User: What chemical problem does this site on a bacterial plasmid stabilization system protein pose for a 91-residue minibinder?

Target: MIVEFRKSFEKDLSKIKDETILQRIQKVIEEVENAENIGELSNIKKLKTDGDYYRIRVGDYRIGLKISDNIFVFIRALPRKDIYRYFP

Starting binder: HLTEEEIIREFRRAVVEIIVETLRRNYRRNPNPSLSEQISILQRINLLISIARRKLRNRVSSPEAEEALREAREIMEALERMMDALRRAMQ

Here is the predicted structure of the unmutated complex.
Amino acid sequence: MIVEFRKSFEKDLSKIKDETILQRIQKVIEEVENAENIGELSNIKKLKTDGDYYRIRVGDYRIGLKISDNIFVFIRALPRKDIYRYFP
Amino acid sequence: HLTEEEIIREFRRAVVEIIVETLRRNYRRNPNPSLSEQISILQRINLLISIARRKLRNRVSSPEAEEALREAREIMEALERMMDALRRAMQ
């Protein structure tokens, strides 16, 4: 799968202090990149909003994504308490 | 429109900026980070460089781009060695 990144995702990463969360996010990016289809990914759910928005659970954090065709766009990396307020 | 040469130059600059700006921001806020905090800073730099590398691979496929990707990978490996050394110091 092709991975793309928005500046908002990179900005969110700059605020994360927990090394373990950062390592797990790096692994998630690798898993998405290596996956042949969305069904190979664990901890992913589609949001009920309009559009093709998804989230992936990483401990107390959530990664907000948009998925079109074979392109995964990483948009946000926020604490659970914040993701549904600010994403999409 | 950027040429492939300009895109690769932009990438090399971005890698340096990731390192410099991440260090500057974090050490300005805390001039004496703990070993654990230092590891977190290095891991963040490593992750951001890995993202920049993926963005270059998506835009350019050339021998020059592959060389730039290898250079950035070597930086990431050095950061990994530094993090490992810091982890050992915490034991």

Reply: The site mixes nonpolar side chains with glutamates and other polar groups, so a binder must cover greasy surface without leaving buried charges unpaired. Every structure and binding effect described here is computed, not measured.

User: In round one, does Lys55Gln make the binder less sticky?

Reply: Yes, far less sticky, by prediction. Lys55, on binder helix 2, forms a salt bridge with target Glu10. Glutamine lacks the charge, which may explain why the variant finds no reliable placement.

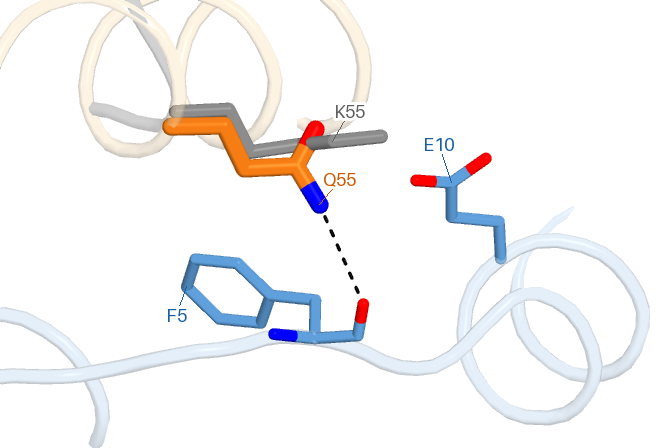
Lys55Gln near target Phe5 and Glu10, with the old side chain gray, the new one orange and target residues blue. Dashes in these pictures mark polar contacts in a single prediction; the discussion ignores those that don't recur across predictions.

User: Is Ser50Asn a stronger or weaker binder than the start?

Reply: A much weaker one, as modelled. Binder Ser50 only grazes target Gln26. The larger asparagine might crowd that spot, but with no dependable pose, the contacts leave the loss unexplained.

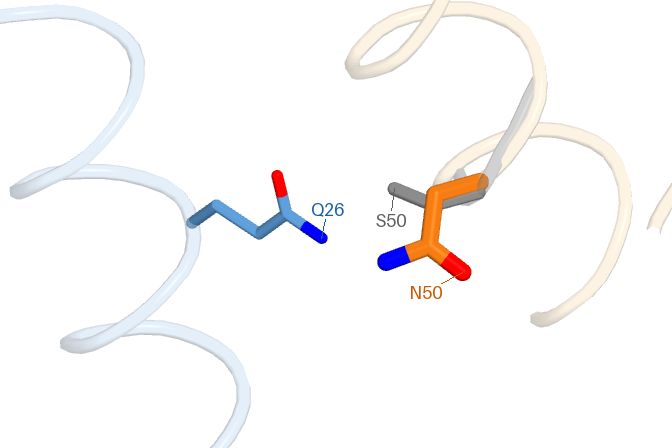
Ser50Asn beside target Gln26.

User: Would Arg57Asn outcompete the starting design?

Reply: Plausibly not; they look evenly matched in the predictions. Binder Arg57 pairs with target Glu33, while asparagine makes no lasting contact. That bridge seems dispensable, perhaps because binder Arg54 also pairs with Glu33. The starting design stays.

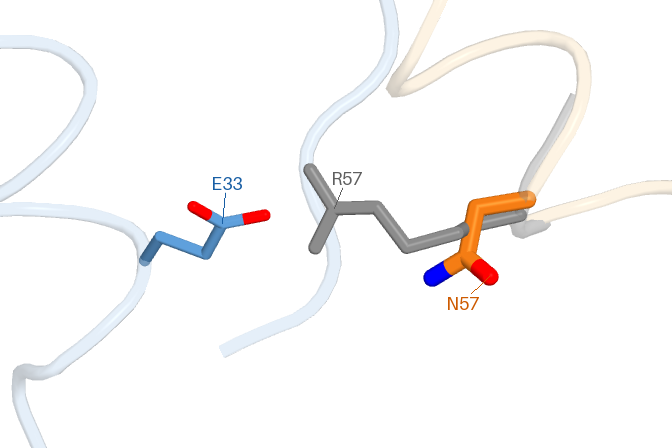
Arg57Asn beside target Glu33.

User: Do Ser40Arg and Arg54Asn together reduce stickiness?

Reply: Yes, the predicted drop is large. Binder Ser40 hydrogen-bonds to the backbone of target Lys17, while Arg54 lies against target Phe5 and Ile29 and pairs with Glu33. The variant has no convincing pose, and this round cannot apportion blame.

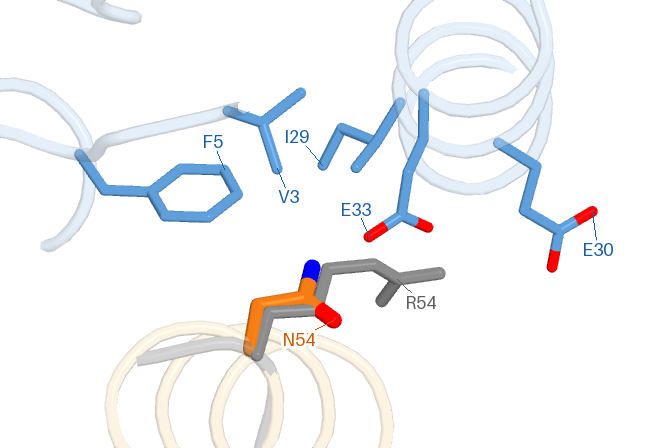
Arg54Asn overlaid on the earlier pose, with target Val3, Phe5, Ile29, Glu30 and Glu33.

User: Which describes Ser40His, stronger or weaker?

Reply: Far weaker, computationally, with no settled placement. Serine's small hydroxyl reaches the target's loop backbone at Lys17, and a histidine ring may be too bulky for that approach.

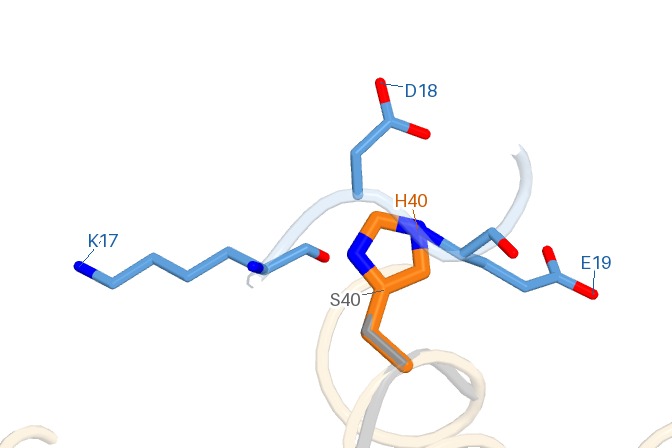
Ser40His overlaid on the earlier pose, with target Lys17, Asp18 and Glu19.

User: Would Ile39Met with Lys55Arg outcompete the start?

Reply: No, it is expected to lose badly. Binder Ile39 rests against target Glu19, and Lys55 pairs with target Glu10. The variant cannot be placed reliably despite keeping the positive charge, and either mutation could be responsible.

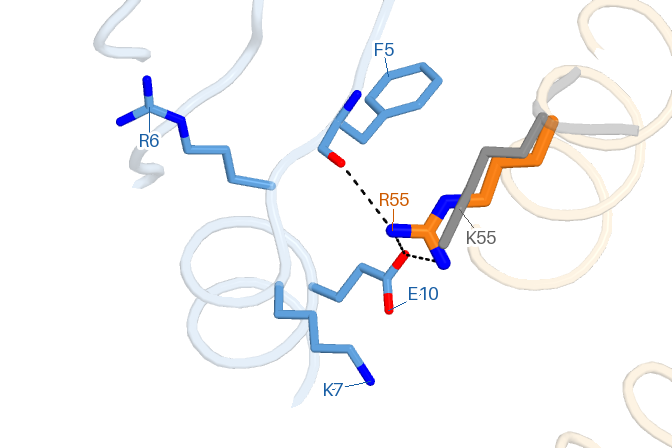
Lys55Arg near target Phe5, Arg6, Lys7 and Glu10.

User: Does Arg29Glu make the binder less sticky?

Reply: No, it is predicted to become stickier. Arg29, on binder helix 1, has no stable target contact, whereas glutamate forms a salt bridge with target Lys17. Reversing the charge plausibly turns repulsion into attraction. This becomes the best design so far, and Glu29 carries forward.

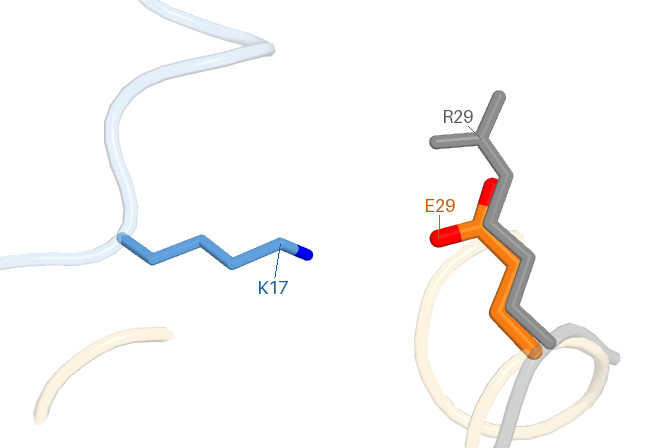
Arg29Glu beside target Lys17.

User: Is Gln43Ser stronger or weaker than the best design so far?

Reply: Weaker, by prediction. Binder Gln43 lies against target Glu19, Leu22 and Gln23 and hydrogen-bonds to Gln26. Serine offers only a hydrogen bond to Gln23, and seems too short to cover this stretch of target helix.

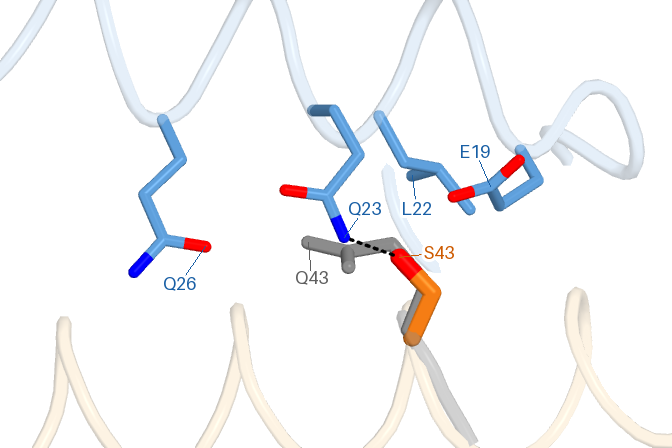
Gln43Ser among target Glu19, Leu22, Gln23 and Gln26.

User: Would Arg54His outcompete the best design so far?

Reply: No, it is predicted to lose heavily. Histidine keeps contact with target Phe5, Ile29 and Glu33 and adds Val3, but a hydrogen bond replaces the Glu33 salt bridge. Elsewhere, binder Ser50 meets target Gln26, but the Glu29 bridge disappears, and binder Leu48 and Ile51 lose some packing. Losing both charge pairs may outweigh the gains.

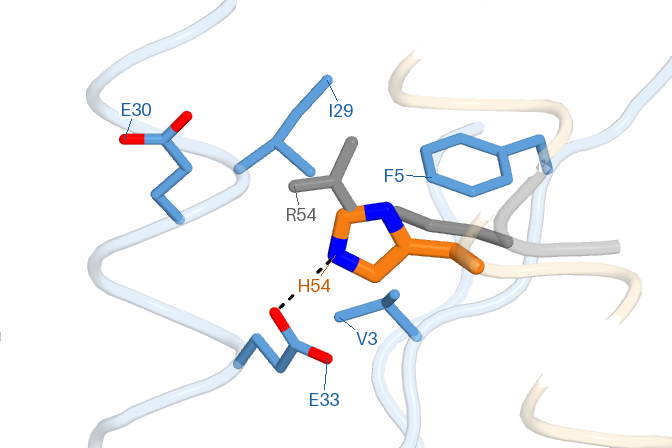
Arg54His among target Val3, Phe5, Ile29, Glu30 and Glu33.

User: Do Arg25Glu and Ile51Lys together reduce stickiness?

Reply: Yes, sharply, as modelled. Binder Arg25 only brushes target Ser14, but Ile51 nestles against target Phe5, Phe9, Glu10 and Ile29. The pose changes, and neither new residue holds a contact. Burying lysine's charge in that mostly nonpolar patch is a likely problem, though it is not tested alone.

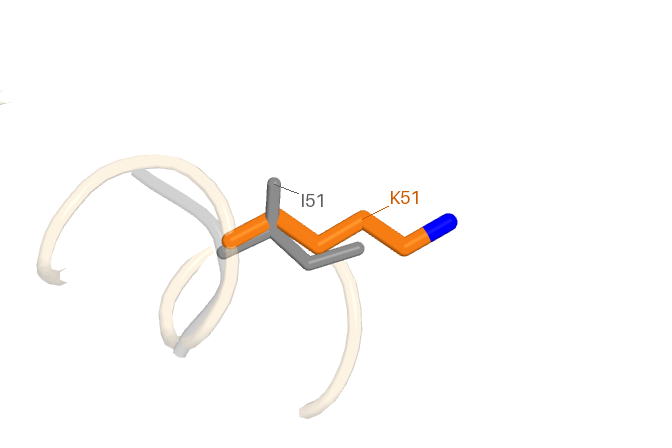
Ile51Lys with the old binder overlaid on the new pose, and no target residue close enough to draw.

User: Does Ile51Tyr give a stronger or weaker binder?

Reply: A far weaker one is predicted, with no trustworthy pose. The space isoleucine fills beside target Phe5 and Phe9 may not accommodate a broad ring with a polar tip.

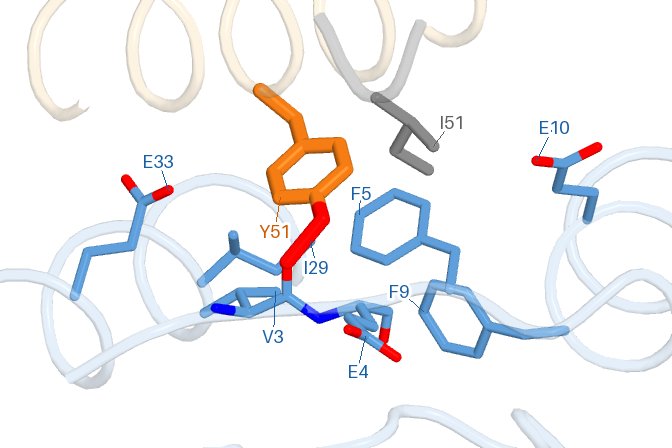
Ile51Tyr with target residues including Phe5, Phe9, Glu10 and Ile29.

User: Would Ser40Arg alone outcompete the best design so far?

Reply: No, it is expected to lose by a wide margin. Binder Ser40 here touches target Glu19 and hydrogen-bonds to the backbone of Lys17 and Glu19. Arginine, like histidine, leaves the placement uncertain, suggesting little room beside this loop.

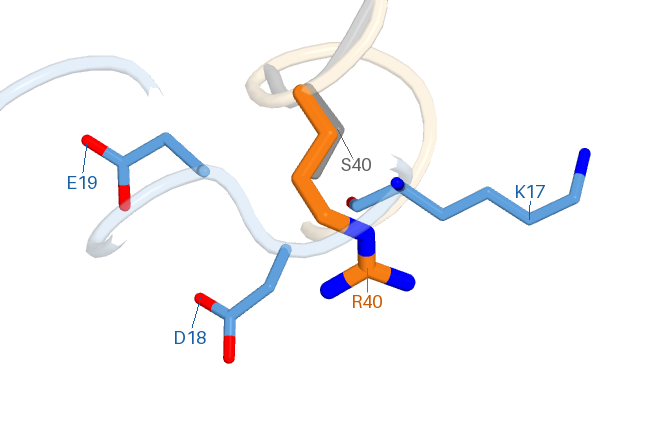
Ser40Arg overlaid on the earlier pose, with target Lys17, Asp18 and Glu19.

User: With Arg25His and Arg44Ser, does the binder become less sticky?

Reply: No, stickier, according to the prediction. Binder His25 rests on target Lys15, where arginine only skimmed Ser14. Binder Ser44 gives up arginine's hydrogen bonds to the target backbone at Ser14 and Ile16, and touches Leu22 instead.

Nearby, binder Asn26 gains a hydrogen bond to target Lys17 as Ser40 loses its own, and both pack against that lysine. Binder Gln43 and Leu47 lose some packing. Removing two arginines near target lysines may ease repulsion, but neither mutation can be credited alone. Both carry forward.

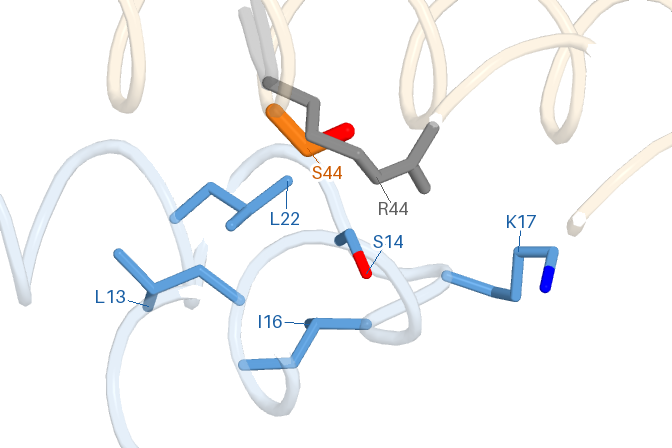
Arg44Ser among target Leu13, Ser14, Ile16, Lys17 and Leu22.

User: Is Ser44Leu stronger or weaker than that design?

Reply: Stronger, as computed. Serine touches only target Leu22, while leucine reaches Leu13 and Ser14 too, plausibly burying more nonpolar surface. Binder Ser40 also regains its hydrogen bond to the target's Lys17 backbone, though some packing on Lys17 is lost and binder Leu48 leaves Leu13. Leu44 joins the best design so far.

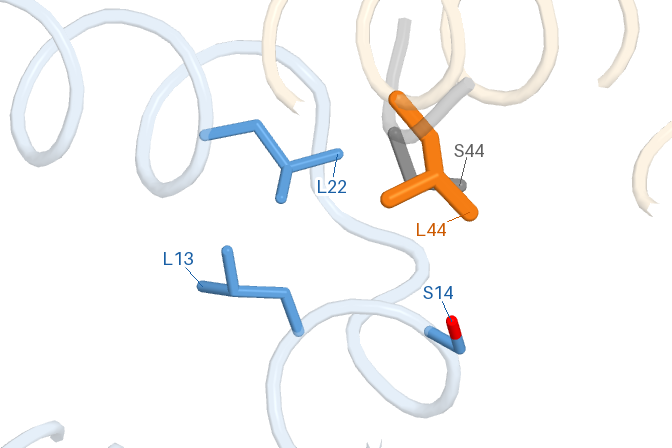
Ser44Leu beside target Leu13, Ser14 and Leu22.

User: Would Arg54Asn alone outcompete it?

Reply: No, the prediction is that it loses. Asparagine touches target Val3 and Phe5 and hydrogen-bonds to Glu33, but gives up the salt bridge and the Ile29 contact. Binder Arg57 picks up a bridge to Glu33, apparently without making up the difference. As with histidine, arginine's combination of reach and charge seems to be missed.

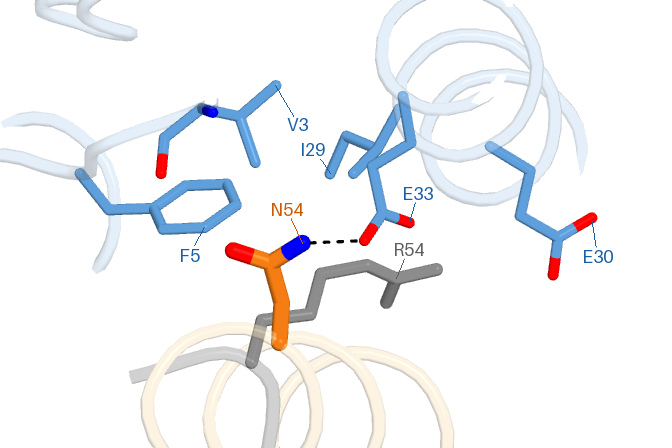
Arg54Asn among target Val3, Phe5, Ile29, Glu30 and Glu33.

User: Does Ile51Trp reduce stickiness?

Reply: Yes, the computed loss is large, and no reliable pose emerges. Tryptophan is hydrophobic but much bigger than the isoleucine fitted against target Phe5, Phe9, Glu10 and Ile29. Together with tyrosine, it suggests a limit on size.

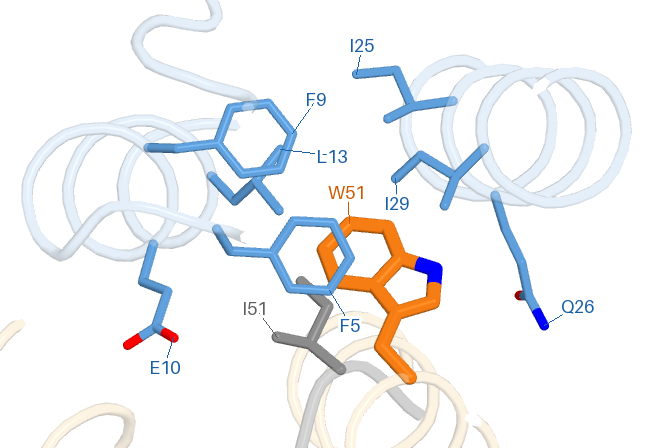
Ile51Trp with target residues including Phe5, Phe9, Leu13 and Ile29.

User: Is Leu44Tyr with Ile51Lys stronger or weaker?

Reply: Far weaker, as modelled. The binder sits differently, and neither replacement keeps a steady contact, so the packing of Leu44 on the target leucines and Ile51 on the phenylalanines is gone. Both rounds containing Ile51Lys change the pose, which casts suspicion on lysine, but tyrosine's share is unknown.

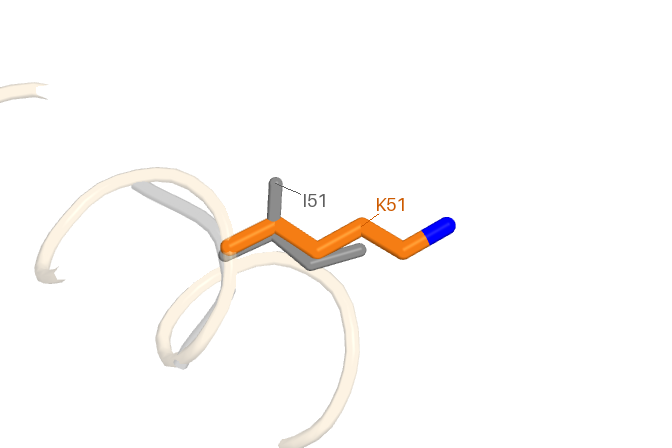
Ile51Lys with the previous binder superimposed on the new pose, and no target residue within drawing range.

User: Which design is best overall?

Reply: The one carrying Arg25His, Arg29Glu and Arg44Leu. It is predicted to bind far better than the start, with a confidently modelled interface.

Its sequence: HLTEEEIIREFRRAVVEIIVETLRHNYRENPNPSLSEQISILQLINLLISIARRKLRNRVSSPEAEEALREAREIMEALERMMDALRRAMQ

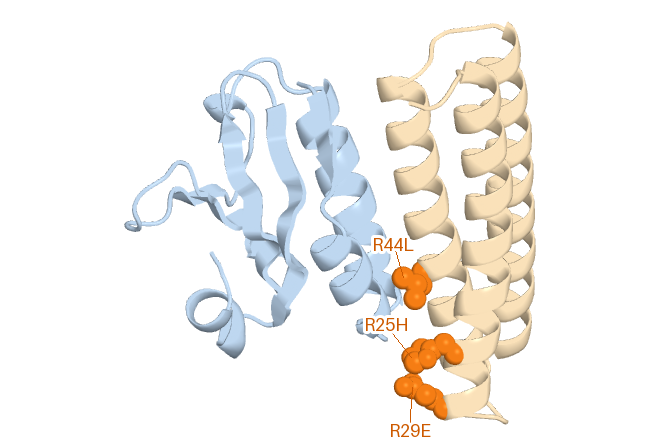
The final complex, with the target pale blue, the binder pale orange and side chains that differ from the start as orange spheres.

User: What does this target want from a binder?

Reply: The predictions favor medium-sized aliphatic side chains along binder helix 2: Leu44 and Leu47 against target Leu13 and Leu22, and Ile51 against Phe5, Phe9 and Ile29. Around them, they favor complementary charges, with binder Arg54 at target Glu33, Lys55 at Glu10 and Glu29 at Lys17. Binder Arg87 also pairs with target Glu19, though it, like Leu47, is never varied. A small Ser40 suits the target's loop backbone, and a longer polar Gln43 reaches target Gln26.

They disfavor larger side chains at binder positions 40 and 50, big rings and probably charge at 51, shorter residues at 43 and 54, and a neutral replacement for Lys55. Arg57 appears dispensable, so not every modelled salt bridge matters equally.